Mutations in a minibinder against a Sesamum S-norcoclaurine synthase-like protein

The binder covers a partly helical surface of the S-norcoclaurine synthase-like protein from Sesamum. The target's helices offer leucine, valine, threonine and aromatic side chains among several charged ones, while the adjoining loops are more polar, with asparagine, serine and aspartate. All structures and effects on binding described here are computed estimates, not measurements.

Target sequence: MVQTKSLEIGVKVSAKEAWTVYGTLLLAKIAVEELPDQFSKLEVLNGNGSSGTIIQVFYTPGSTPPWYKELFKVVDDVRLVKEAEVIEGGALEQGFSYFGTVLEVKEKEGAKEECIVKGTIVYELKDASTPVSTDGLLTILNLAADYLIKHHHHCN

Starting binder, 76 residues: MDFEDMSFEEAKDYIEELVKKYLKSSKEEGFDIFREMYLMANDYYDEYEGDDEDSEEEYKVLIEVIKKASYLYFKQ

The two are predicted to dock like this:
């Protein structure tokens, strides 16, 4: 049975500005650069960040599993929605039969220079006792938000 | 130059000039140029906001130019 867990963060940039990171290859690049204790490199195996893109993210040397491959099933740059799933390695070797992420960016009501980023993990367990946490997702979303704020051309 | 009153082709040309700068940029500079390309595409699209299929298609073309540049940048 497929299950979900969601979280939201607020970011003080417009939704379209946030999408320059959350909806692109920069998200994975930032994650790898900002977490060198967890990740060693990023490879783009196919695509340009649109739907159908496949990336490979390598953990630090000696990790088991050593990497994961992720497919961008949907990247909708107009509606600001991205759906991705692990297709090999990673979570699929750590108690999950399915593991994916949905990111949605939308304007904050009444504040066009702010947005809400909603992240949802979508998963199915091989073993019901496997722990499931959104902590890793939250860390990545906050790193991206920090990066956007650091590089924002207009301070609020 | 602002994107005010630009045609689609003028906006595309400006983004393609940013692509040239982007592909030559250092790792430290590249993110800002990449963001600038997206912000310029967004400024163009926002000026013609609405449900118009032509404006959505134009936006998708601008985004694909940027994404192709991003792919080349990552392969360097």

The binder meets this surface mainly through two helices. Helix 2 lies against the target's helices, around Thr20 and His151, and helix 3 reaches the target loops that hold Asn48 and Asp77. Every mutation is in the binder. Each variant is made from, and compared with, the best design so far, called the parent sequence.

1. Arg35Met is predicted to be tolerated, and the parent sequence stays as it is. In helix 2, the arginine forms a salt bridge with target Glu17 and a hydrogen bond to the backbone of target His151. Methionine can do neither, but it still rests against Glu17 and also reaches target Thr20. That nonpolar contact may offset the lost polar ones.

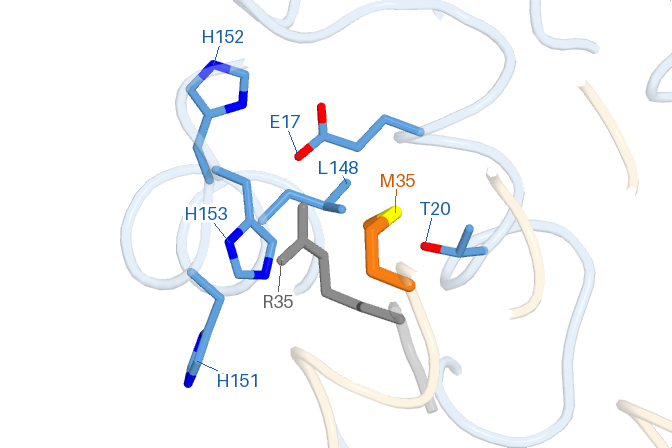
Arg35Met, with the old side chain in gray, the new one in orange and target residues, including Glu17, Thr20 and His151, in blue. In every panel, a dashed line is a polar contact in that particular model; only those that persist from model to model count as bonds in the text.

2. Lys67Asn gives a poorer predicted binder and is dropped. The lysine extends from helix 3 along target Asn48 and Ser50, donating a hydrogen bond to Ser50 and pairing with target Asp77. Asparagine retains only the contact with Asn48. It probably lacks both the reach and the positive charge needed to link the two target loops.

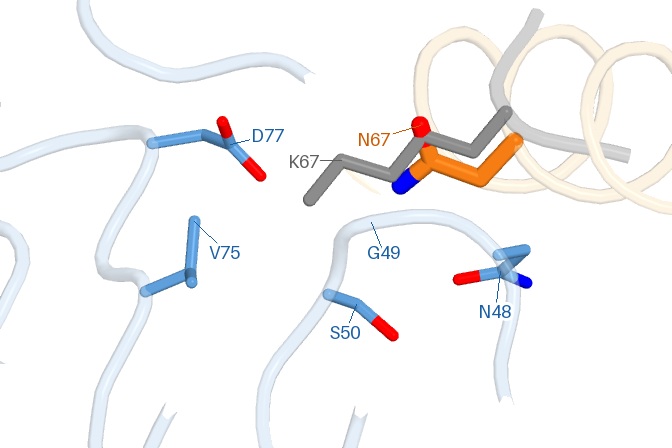
Lys67Asn beside target Asn48, Ser50 and Asp77.

3. Lys60Gly is expected neither to help nor to hurt, so it is not kept. This helix 3 lysine only grazes target Val78, and glycine has no lasting contact with the target. There seems to be little here for the interface to lose.

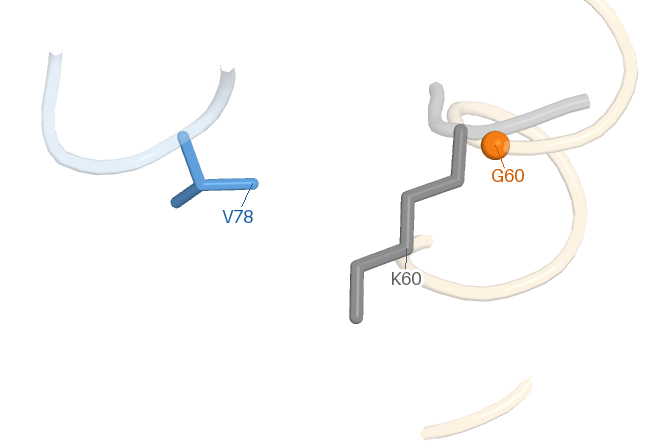
Lys60Gly with target Val78.

4. For Arg35Phe the predicted effect is negative, and arginine stays. The parent sequence has links to target Glu17 and the His151 backbone, whereas the variant cannot be placed on the target reliably. Losing those polar bonds is not a sufficient explanation, since methionine also gives them up, and the cause remains unclear.

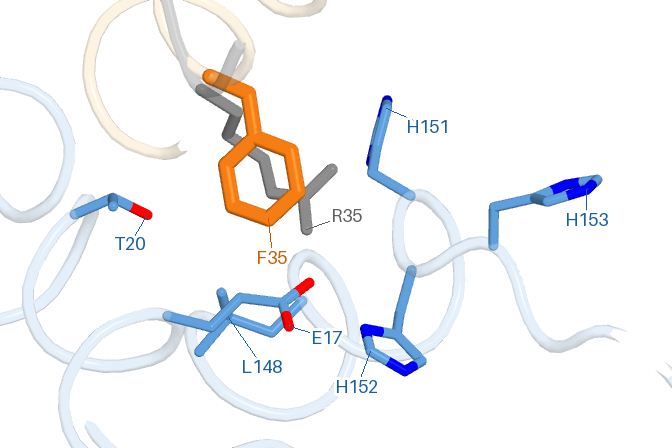
Arg35Phe near target Glu17, Thr20 and His151.

5. Phe31Tyr is predicted to be strongly advantageous, and this variant becomes the parent sequence. The helix 2 phenylalanine sits among target Val21, Leu26, Tyr147 and His151. Tyrosine keeps all these neighbors and adds both packing and a hydrogen bond with target Thr20, although binder Phe74 loses touch with target Leu25. The gain likely comes from a ring that still fills the largely hydrophobic site while its hydroxyl finds a polar partner.

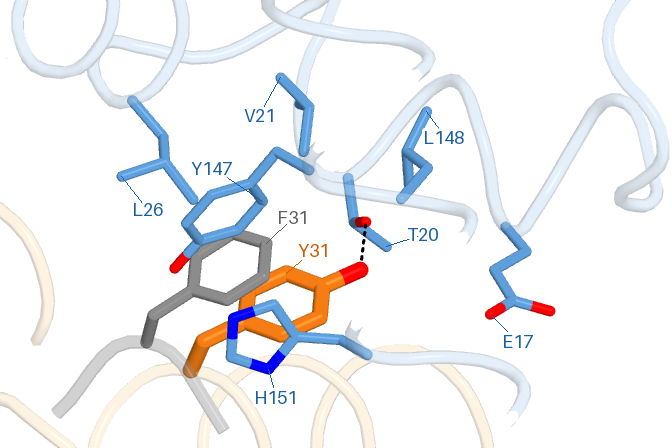
Phe31Tyr among target Thr20, Val21, Leu26, Tyr147 and His151.

6. Tyr59Leu leaves predicted binding about level and is not carried forward. The tyrosine in helix 3 covers target Asp77 and Val78, while leucine reaches only Val78. Elsewhere, binder Phe34 gains contact with target Leu26, and binder Leu39 with target Lys16 and Glu17, which may make up for the smaller side chain.

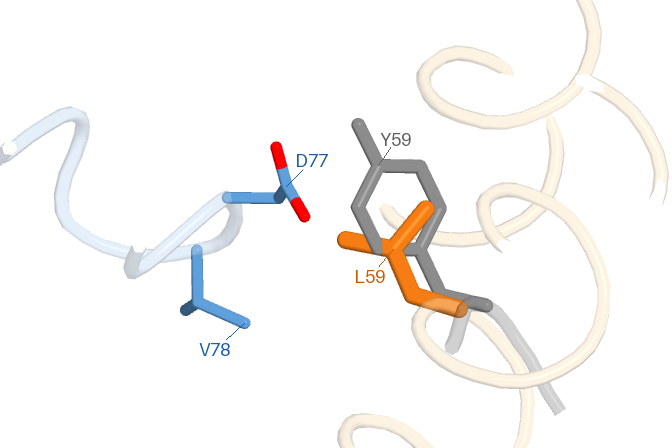
Tyr59Leu next to target Asp77 and Val78.

7. Lys27Glu has a neutral predicted effect, so the lysine remains. In the parent sequence this binder loop residue has no persistent partner. Glutamate forms a salt bridge with target Lys29 but also comes close to the negative charge of target Glu33, and the attraction and repulsion may roughly cancel.

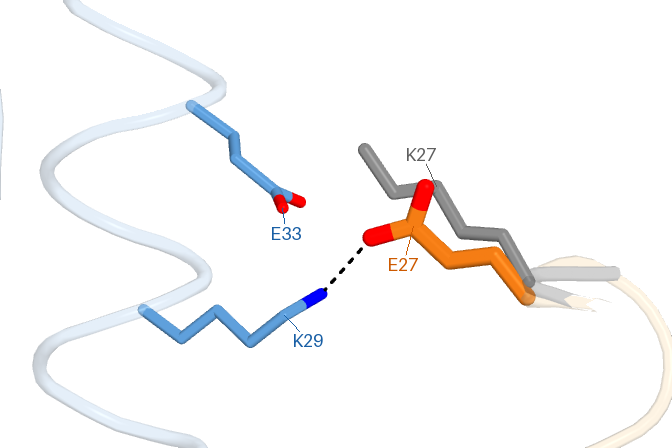
Lys27Glu with target Lys29 and Glu33.

8. Tyr31Ser is expected to hurt and is discarded. Serine touches target Leu26 and hydrogen bonds to target Lys29, but gives up the tyrosine's contacts with target Thr20, Val21, Tyr147 and His151. The binder also shifts, with its Phe34 moving off target Thr20 and onto Leu26. A large ring at position 31 appears to hold helix 2 in place in a way that a hydroxyl on a short side chain cannot.

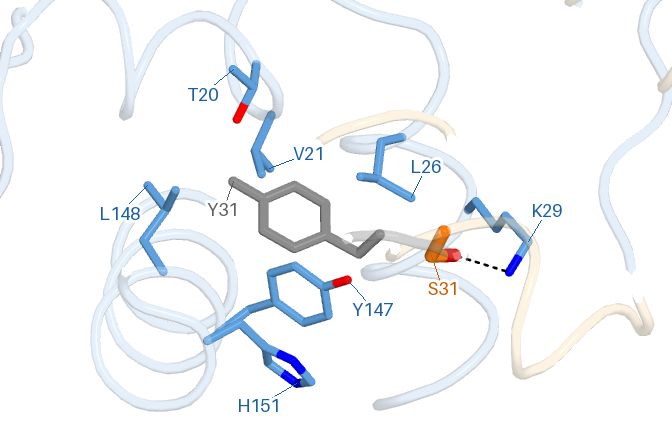
Tyr31Ser among target Thr20, Val21, Leu26, Lys29, Tyr147 and His151.

9. Asp46Glu is predicted to be tolerated, without displacing the parent sequence. There the helix 2 aspartate makes no consistent contact with the target, and the longer glutamate merely brushes target Lys16. Extending the same charge by a methylene group apparently adds little.

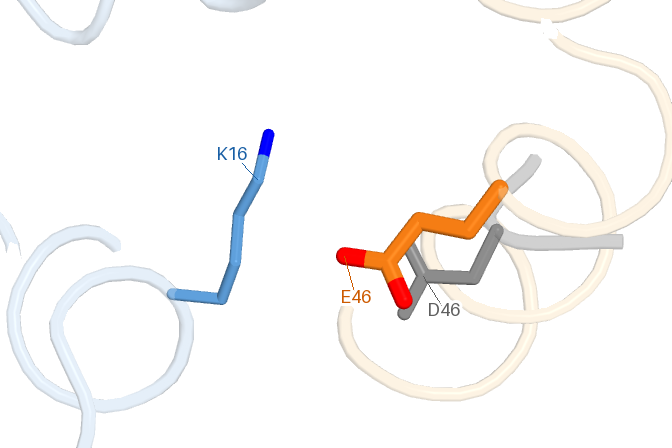
Asp46Glu beside target Lys16.

10. Lys67Gly is predicted to be severely damaging and is rejected. Glycine removes the side chain that lies along target Asn48, bonds to Ser50 and pairs with Asp77, and no dependable binding arrangement emerges. The penalty exceeds that of asparagine, perhaps because no side chain is left to meet these loops and glycine also tends to loosen a helix.

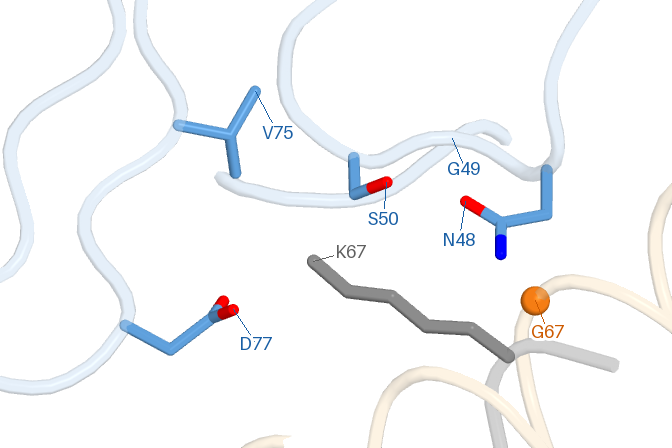
Lys67Gly with target Asn48, Ser50 and Asp77.

11. Phe34Asp makes a far poorer predicted binder, so phenylalanine is retained. Its ring projects from helix 2 onto target Thr20 and Thr24, whereas with aspartate the binder's position on the target becomes uncertain. Threonine methyl groups suit a nonpolar partner, and a short charged side chain would plausibly lose that packing and be costly to shield from water.

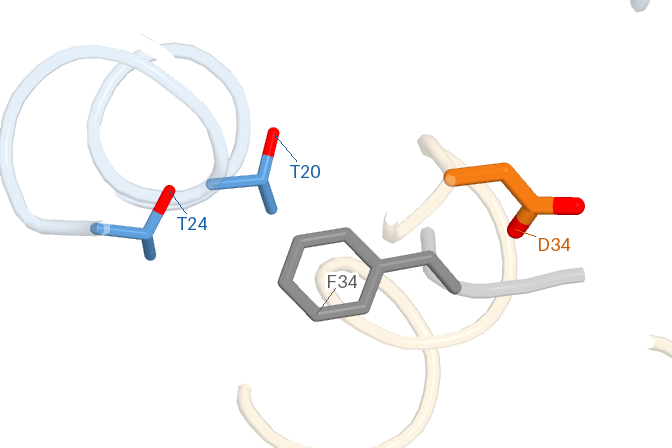
Phe34Asp, overlaid on the pose of the parent sequence, with target Thr20 and Thr24.

12. The predicted effect of Tyr71Leu is positive, and the mutation joins Tyr31 in the parent sequence. Both tyrosine and leucine lie against target Val44 and Asn48 from helix 3, so the contacts alone do not explain the improvement. A smaller aliphatic side chain might fit more comfortably beside the valine.

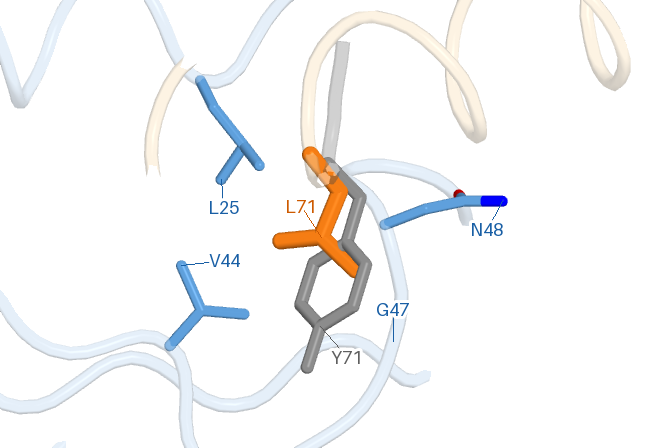
Tyr71Leu near target Leu25, Val44 and Asn48.

13. Phe74Asn is predicted to be damaging and is set aside. Near the end of helix 3, the phenylalanine rests on target Leu25, Leu26 and Lys29, and asparagine replaces this with a hydrogen bond to Lys29. The binder moves, and its Tyr31 loses the hydrogen bond to target Thr20 and contact with Val21 and His151, meeting target Lys29 and Glu33 instead. Hydrophobic packing at position 74 thus seems to help seat the neighboring binder helix as well.

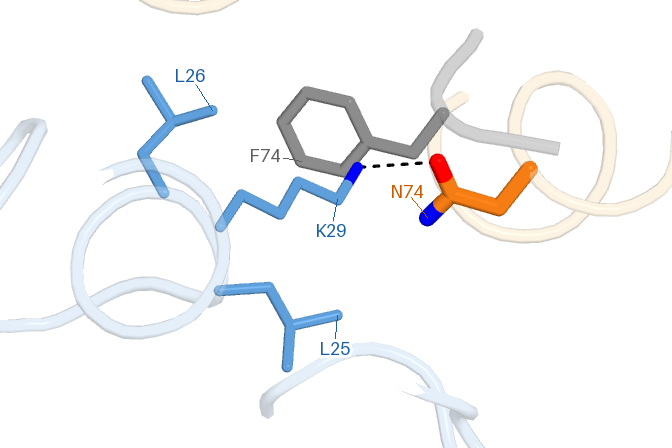
Phe74Asn with target Leu25, Leu26 and Lys29.

14. Lys75Arg is expected to make little difference and is not adopted. The helix 3 lysine has only a glancing contact with target Val44, while arginine hydrogen bonds to that residue's backbone. A bond so near the binder's end may be too exposed to water to add much.

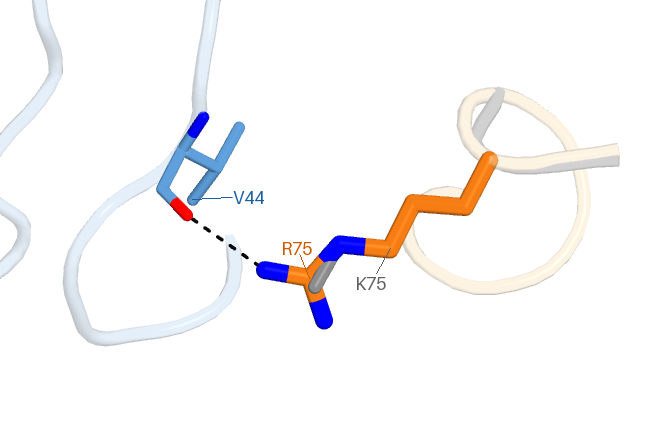
Lys75Arg beside target Val44.

15. Glu64Asp yields a comparable predicted binder, and the parent sequence keeps glutamate. From helix 3, the glutamate hydrogen bonds to target Asn48 and Ser50, but the shorter aspartate reaches only Asn48. The bond to Ser50 looks dispensable, possibly because binder Lys67 also engages that serine.

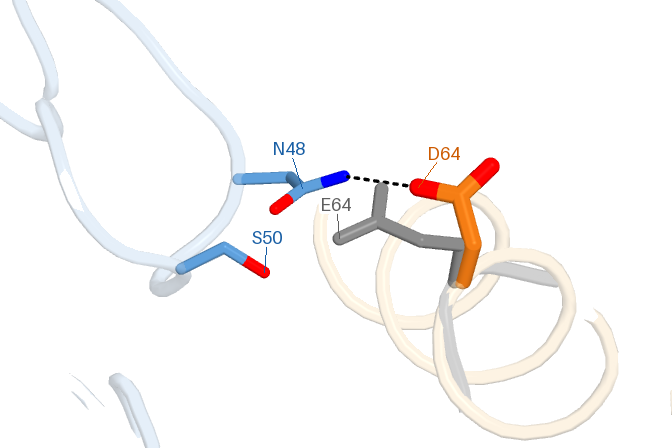
Glu64Asp next to target Asn48 and Ser50.

16. Ser70Glu is predicted to be tolerated but is not taken forward. The serine in helix 3 scarcely meets target Asn48, whereas glutamate reaches the backbone of target Leu26 with a hydrogen bond. Meanwhile binder Arg35 loses contact with target Cys155. The new bond may only repay the cost of drawing a carboxylate partly out of water.

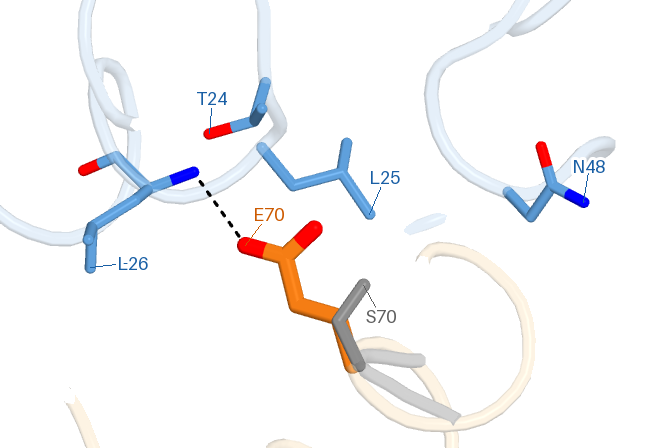
Ser70Glu near target Thr24, Leu25, Leu26 and Asn48.

17. With Arg35Tyr, predicted binding is essentially unchanged, and arginine is kept. Tyrosine stays against target Glu17 but lacks the salt bridge, the bond to the target's His151 backbone and the contact with its Cys155. Binder Tyr31 also loses target Val21. As with methionine, the arginine's polar bonds appear optional. Ring size alone cannot account for the poorer result with phenylalanine, and the contacts leave that difference unexplained.

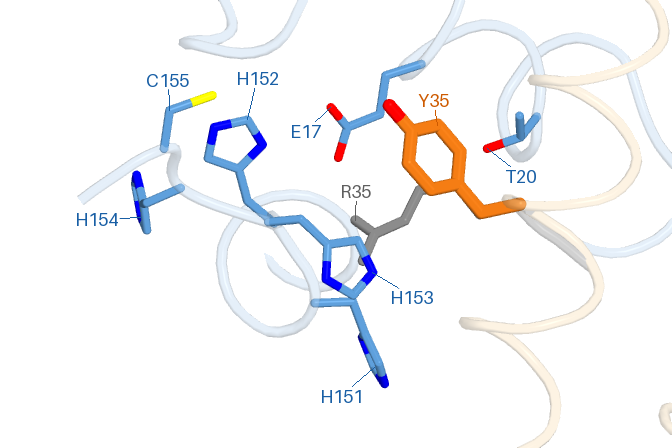
Arg35Tyr with target Glu17, Thr20, His151 and Cys155.

18. Lys27Arg has no appreciable predicted effect, leaving the parent sequence in place. In this background the loop lysine pairs with target Glu33 while lying near the positive charge of target Lys29. Arginine remains near Lys29 and loses the salt bridge, which suggests that this pairing contributes little.

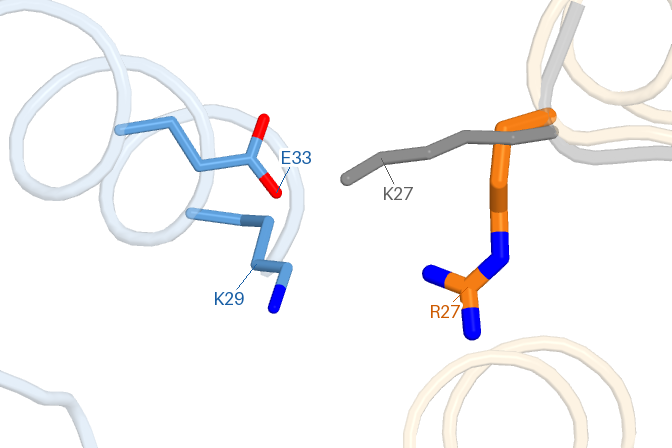
Lys27Arg beside target Lys29 and Glu33.

The best design overall is Phe31Tyr + Tyr71Leu. It is a far better predicted binder than the starting design, and its interface is modelled with confidence.

Final sequence: MDFEDMSFEEAKDYIEELVKKYLKSSKEEGYDIFREMYLMANDYYDEYEGDDEDSEEEYKVLIEVIKKASLLYFKQ

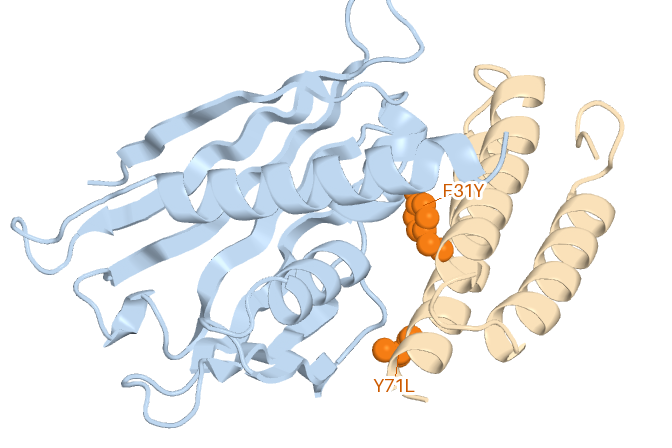
The whole final complex, with the target in pale blue, the binder in pale orange and the side chains from Phe31Tyr + Tyr71Leu as orange spheres.

The predictions favor a binder that covers the target's helices with large, mostly nonpolar side chains. Tyrosine is the best residue tried at binder position 31, where it sits among target Val21, Leu26, Tyr147 and His151 and hydrogen bonds to Thr20. Binder Phe34 covers target Thr20 and Thr24, and binder Phe74 covers target Leu25, Leu26 and Lys29. At the target's polar loops, the preference is for a long, positive side chain, binder Lys67, spanning target Ser50 and Asp77. Nearby, leucine is favored over tyrosine at binder position 71, against target Val44 and Asn48.

The predictions argue against small polar or charged replacements for the rings at binder positions 31, 34 and 74, against short neutral residues at 67, and against phenylalanine at 35, although methionine and tyrosine are tolerated there. Binder positions 27, 46, 59, 60, 64, 70 and 75 accept the substitutions tried without clear gain. An added hydrogen bond or salt bridge is not in itself expected to help, and the one that accompanies a predicted improvement comes with the surrounding hydrophobic packing preserved.